User: Which surface of this Myxococcota TusA family sulfurtransferase does the minibinder cover?

Target: MAAHELDCKGLNCPMPIVRLSQAMRRLTAGEVIVIEADDPAFRADLEAWVRRFGHVIETFDAVTDRIVRATVKKS

Starting binder: QNLYSRRDRILDKIEEEYGNKGNEEVVELLNIVAVSFNDERIAGMSREEVEKKADETVDAVKSMLSEKQLALFKKLKSIFVDELLQ

A model of the two together, with the target as the first chain:
Amino acid sequence: MAAHELDCKGLNCPMPIVRLSQAMRRLTAGEVIVIEADDPAFRADLEAWVRRFGHVIETFDAVTDRIVRATVKKS
Amino acid sequence: QNLYSRRDRILDKIEEEYGNKGNEEVVELLNIVAVSFNDERIAGMSREEVEKKADETVDAVKSMLSEKQLALFKKLKSIFVDELLQ
Repeated sequence: MAAHELDCKGLNCPMPIVRLSQAMRRLTAGEVIVIEADDPAFRADLEAWVRRFGHVIETFDAVTDRIVRATVKKS
Repeated sequence: QNLYSRRDRILDKIEEEYGNKGNEEVVELLNIVAVSFNDERIAGMSREEVEKKADETVDAVKSMLSEKQLALFKKLKSIFVDELLQ
């Protein structure tokens, strides 16, 4: 099972990224996790985080005006 | 040109200085939460607003830390904020 999901709607920074980091510890390289969040800062935080920790945003989609869904691959 | 942010340079220095001898978990948590202090986000904030945000970050994660870890995390957060805002 390579795909994992996180629901971070309703969480404000830094908690979506904290949750994502915790989940990444349980993945191996090449596995992906799908995360939903609605914090306005999430995109910028995620971009900074993947750059710092060496992961990859594979997709980033607006689900609604507030909610985004990102697929993040562990490198 | 290296796009390495000032935040990342500060975090590297903190990791170099504190990131061994059982402190790895606290330093890693700082690195994780510090992504919320990117240049775009803080550019319009006063020092007081940044400090308030940093205190809110401590409150958000304190249940994840022992008392000793929390004391260190608060120290490292203060170093990070002071360096970021100088």

Reply: Mainly a helical face. Target P14, I17, V18, A48, W49 and F53 form a nonpolar patch, bordered by charged R25, D45, R51 and R52. All structures and binding changes here are computed, not measured. Each mutant is compared with the template, the best design so far.

User: Binder I32, in helix 2, rests against target I17, V18, S21 and F53, while loop residue R41 pairs with target D45. Is I32K/R41P expected to let the binder engage more strongly?

Reply: No, far less strongly, by prediction. No reliable pose emerges. Lysine would bring charge into a greasy patch and proline cannot form the salt bridge, so either could be responsible.

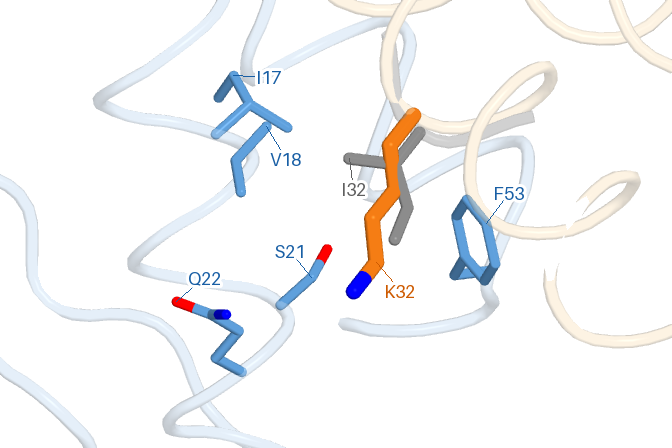
I32K, overlaid on the template's pose near target I17, V18 and F53, with the old side chain gray, the new orange and target residues blue. Only one of the repeated predictions is pictured each time, with dashes for its possible hydrogen bonds; the text counts only contacts that most of the models share.

User: In helix 2, V35 touches target I17, D45, A48 and W49, and S36 hydrogen-bonds to D45. Is V35E/S36N predicted to bind weaker or stronger than the template?

Reply: Weaker, the model predicts, and its placement is uncertain. Glutamate would face nonpolar residues and the like charge of D45, though asparagine may also spoil the hydrogen bond.

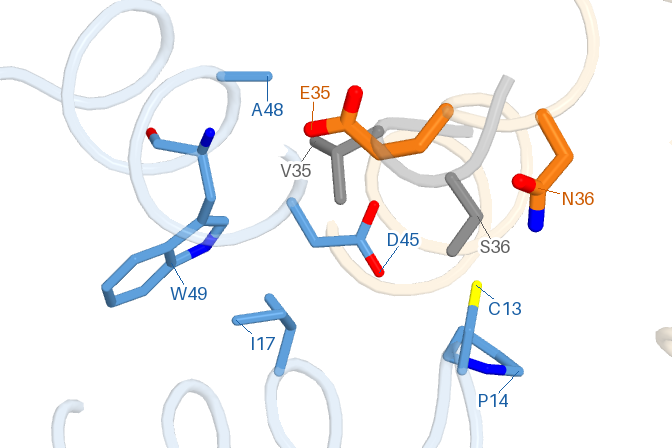
V35E/S36N beside target I17, D45, A48 and W49.

User: D12K/I32F changes a helix 1 partner of target R52 and the isoleucine on the nonpolar patch. Is the computed effect on affinity positive, negative or null?

Reply: Strongly negative in the model, with no dependable pose. Lysine may repel R52, and phenylalanine may be too bulky for the patch.

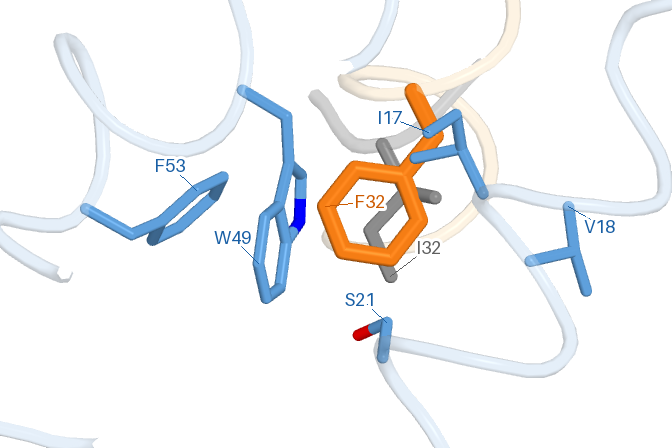
I32F near target I17, V18, W49 and F53.

User: R41 pairs with target D45, and V61 in helix 3 grazes target M15 and V18. Does R41L/V61Y hurt predicted binding?

Reply: Yes, it is predicted to. Tyrosine reaches V18, but leucine finds no lasting partner, and binder I32 and V33 lose target F53 and P14. The new packing probably cannot repay these losses.

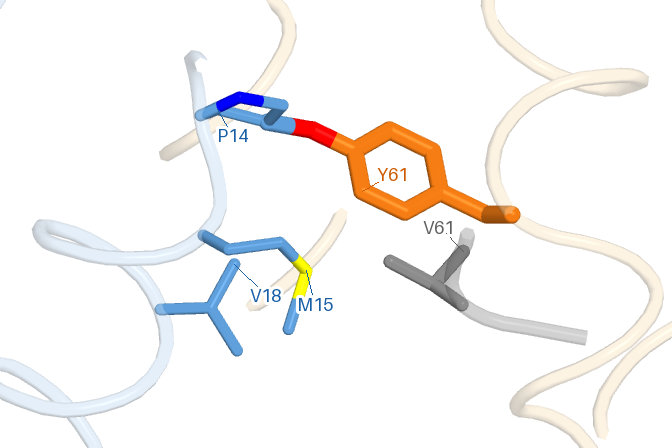
V61Y near target P14, M15 and V18.

User: Y4 in helix 1 has no stable target contact, and V35 sits among target I17, D45, A48 and W49. Will Y4E/V35A strengthen the modelled engagement?

Reply: Yes, the model expects so, and this becomes the template. E4 forms a salt bridge with target R51, and binder R7 no longer lies near that like charge. A35 keeps A48 and W49, while binder N38 and E40 reach target A44. Better charge matching or a closer fit could explain the gain.

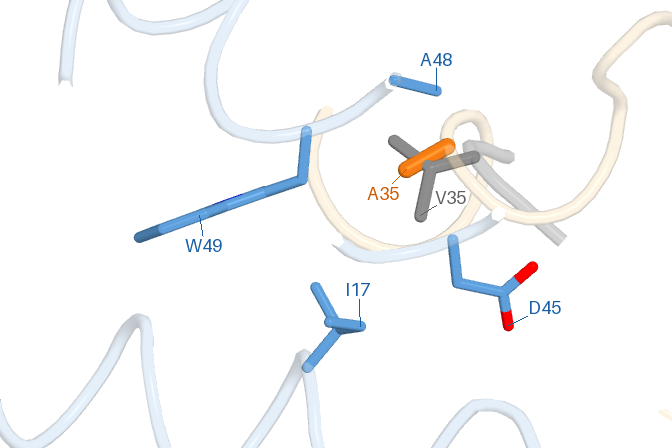
V35A with target I17, D45, A48 and W49.

User: Loop residue N2 makes no steady contact, and E28 in helix 2 now only brushes target R25. Would N2S/E28M be expected to bind weaker or stronger?

Reply: Much weaker, by prediction, with no trustworthy pose. Losing an acid near R25 may matter, though so light a contact hardly explains the size of the drop.

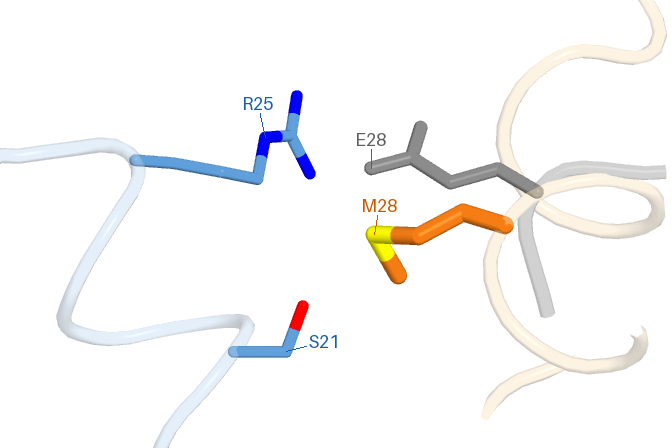
E28M near target S21 and R25.

User: In helix 3, A60 lies against target P14 and M64 against V18. What is the effect of A60S/M64A on computed affinity?

Reply: Predicted to be strongly negative. S60 only skims C13, P14 and M15, and A64 makes a backbone hydrogen bond to target Q22. Binder D8 loses its salt bridge to R52, and A35 loses A48. Weakening both nonpolar contacts together may shift the binder.

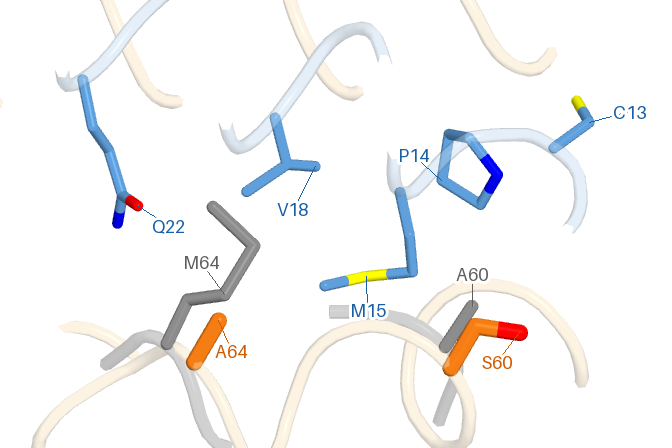
A60S/M64A near target P14, M15, V18 and Q22, with the old binder overlaid on the new pose.

User: D12 pairs with target R52, while N31 in helix 2 hydrogen-bonds to R52 and touches F53. Is D12N/N31G expected to hurt binding?

Reply: Yes, badly, in the prediction. N12 keeps a hydrogen bond to R52, G31 hardly reaches it, and binder A35 leaves target A48 and W49. Loosening the hold on R52 from both positions is a plausible cause.

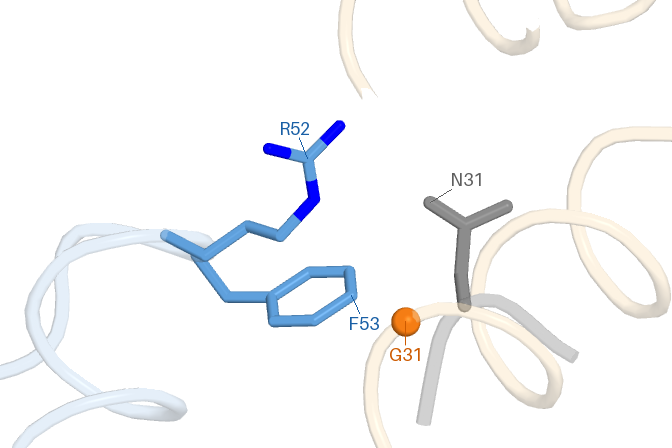
N31G beside target R52 and F53.

User: E16 in helix 1 has no steady partner, N31 touches target R52 and F53, V61 grazes P14 and M15, and M64 meets V18. Is E16K/N31G/V61L/M64A predicted to strengthen engagement?

Reply: Yes, by prediction, making it the new template. K16 stays unengaged and G31 makes only faint contacts, but L61 settles on target P14 and A64 on M15. Binder A35 regains I17 and D45, and V27 meets F53. N31G and M64A evidently can be tolerated, perhaps because D12 and A60 remain, but no single replacement can claim the gain.

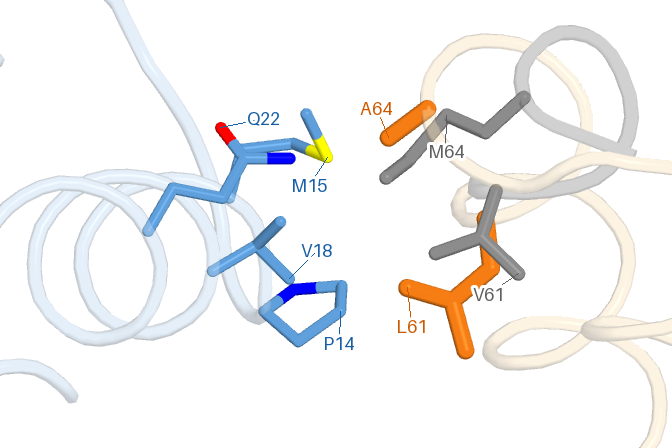
V61L and M64A near target P14, M15, V18 and Q22.

User: In helix 3, K53 brushes target C13 and L61 covers P14. Is K53W/L61V predicted to bind weaker or stronger?

Reply: Probably neither; the predictions are roughly equal, so the template stays. W53 leans on C13 and V61 still covers P14, while binder I32 loses I17. Gains and losses may cancel.

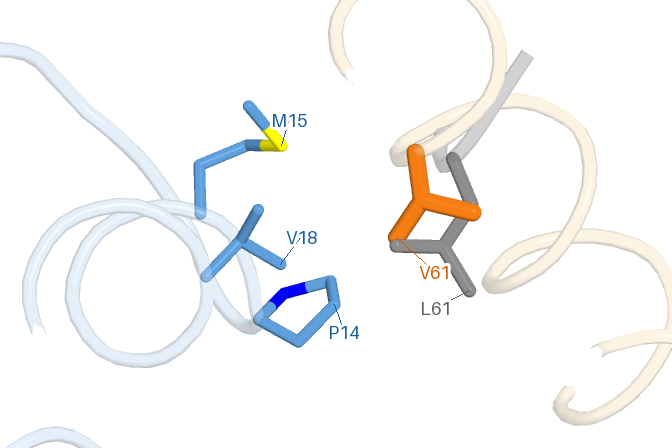
L61V near target P14, M15 and V18.

User: L11 in helix 1 rests on target R52, and A35 on I17 and D45. In the loop, E40 touches target R43 and A44 near E47, and R41 touches C13, A41 and D45. How does L11Y/A35G/E40D/R41P affect modelled affinity?

Reply: The computed effect is strongly negative, with no credible pose. Glycine may destabilize helix 2, and proline again removes the salt bridge to D45, but the causes cannot be separated.

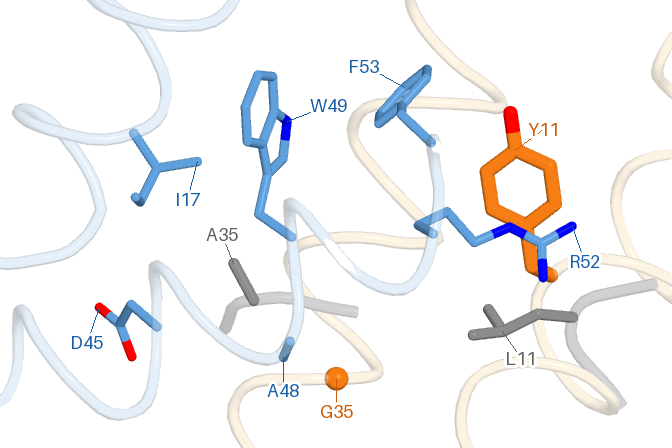
L11Y and A35G near target I17, D45 and R52, overlaid on the template's pose.

User: E17 in helix 1 lacks a steady contact, while E28 now forms a salt bridge with target R25. Does E17R/E28M hurt computed binding?

Reply: Yes, severely, the model suggests, and the pose is unresolved. Both E28M mutants fare badly with different companions, which points toward a need for the acid without proving it.

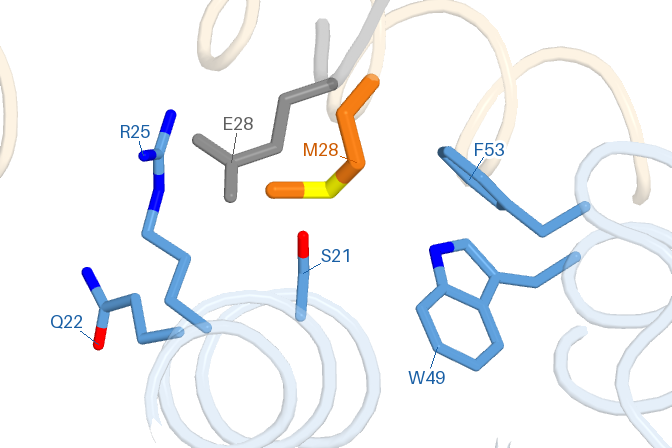
E28M near target S21, Q22 and R25, overlaid on the template's pose.

User: Neither G22, in a loop, nor D82, in helix 4, holds the target. Is G22E/D82A expected to strengthen engagement?

Reply: No, weaker binding is predicted. Neither new residue engages, and binder N38 gains target A48. The contacts do not explain the decline.

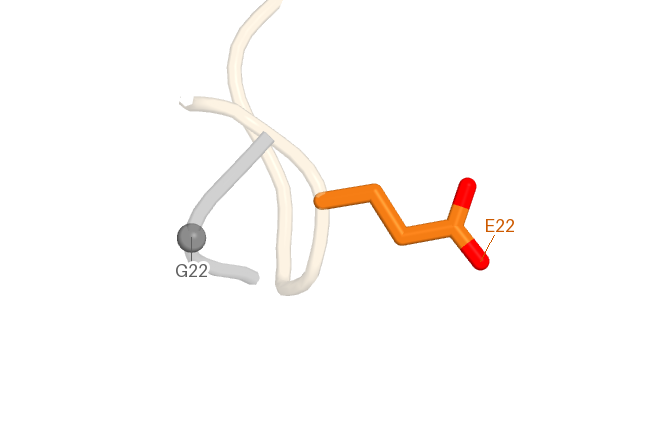
G22E, with the old binder overlaid on the new pose and no target residue close enough to draw.

User: S36 grazes target P14, and K53 grazes C13. Would S36I/K53W be expected to bind weaker or stronger?

Reply: Much weaker, as modelled. I36 presses against C13 and P14, W53 also meets C13, and binder I32 loses I17 while gaining S21. Since K53W appeared in a neutral mutant, suspicion falls on isoleucine crowding this target loop, alone or with the tryptophan.

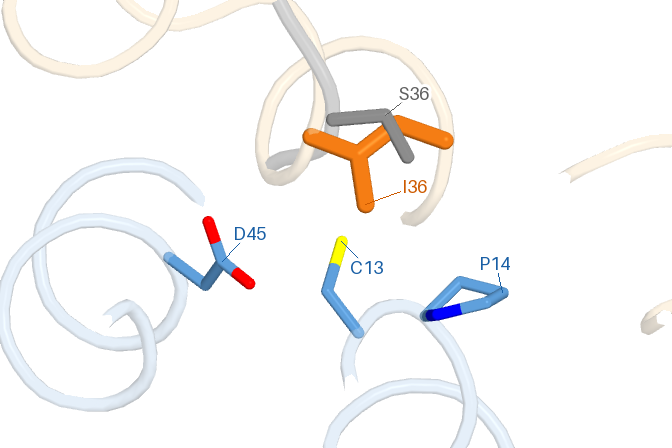
S36I beside target C13, P14 and D45.

User: In helix 2, E25 has no lasting partner and V27 touches target F53. What is the effect of E25D/V27S on predicted affinity?

Reply: Positive, as modelled, and it becomes the template. D25 remains unengaged and S27 only skims F53, so the contacts leave the gain unexplained.

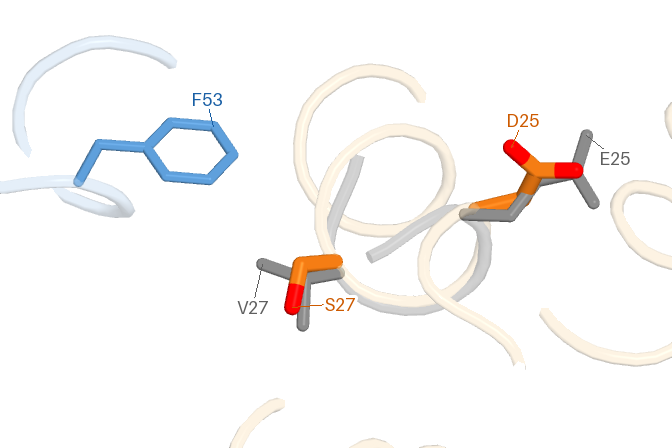
E25D/V27S with target F53.

User: E4 pairs with target R51, L11 holds R52 through packing and a backbone hydrogen bond, G31 brushes W49, R52 and F53, and A35 meets I17 and D45. Is E4N/L11I/G31D/A35T expected to hurt binding?

Reply: Yes, a large loss is predicted, with no reliable pose. Asparagine gives up the charge facing R51, and aspartate and threonine may fit poorly against the nonpolar patch.

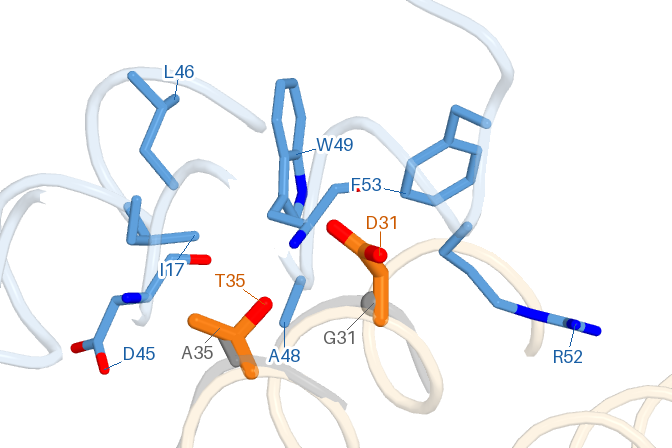
G31D and A35T near target I17, D45, W49 and R52, overlaid on the template's pose.

User: Which design is best overall?

Reply: The one carrying Y4E/E16K/E25D/V27S/N31G/V35A/V61L/M64A, predicted to bind far better than the start, with a confidently modelled interface.

Final binder: QNLESRRDRILDKIEKEYGNKGNEDVSELLGIVAASFNDERIAGMSREEVEKKADETVDALKSALSEKQLALFKKLKSIFVDELLQ

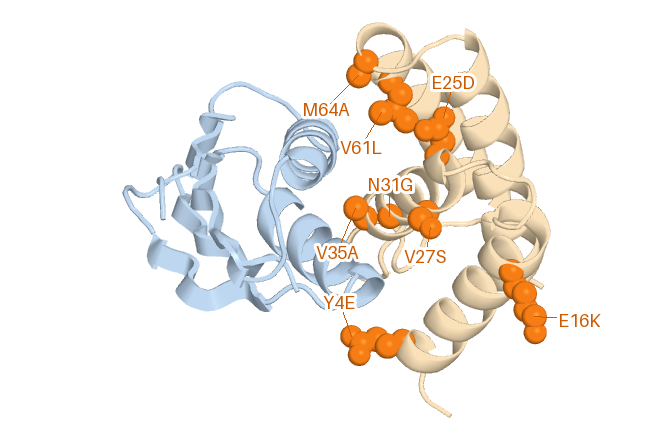
The final complex, with the target pale blue, the binder pale orange and side chains that differ from the start as orange spheres.

User: What does this target want from a binder?

Reply: The predictions favor a compact nonpolar center: binder I32 on target I17 and V18, small A35 against I17 and D45, leucine or valine at 61 on P14, and A64 by M15. Around it they favor complementary charges, with binder E4 and D8 facing R51, D12 and E15 facing R52, and E28 facing R25. Binder L11 also rests against R52, while N38 and R41 hold target D45.

They disfavor charge or aromatic bulk at binder position 32, glutamate at 35, isoleucine at 36, and removing the charges at 12, 28 or 41. Each of these warnings is an inference from replacements made in combination.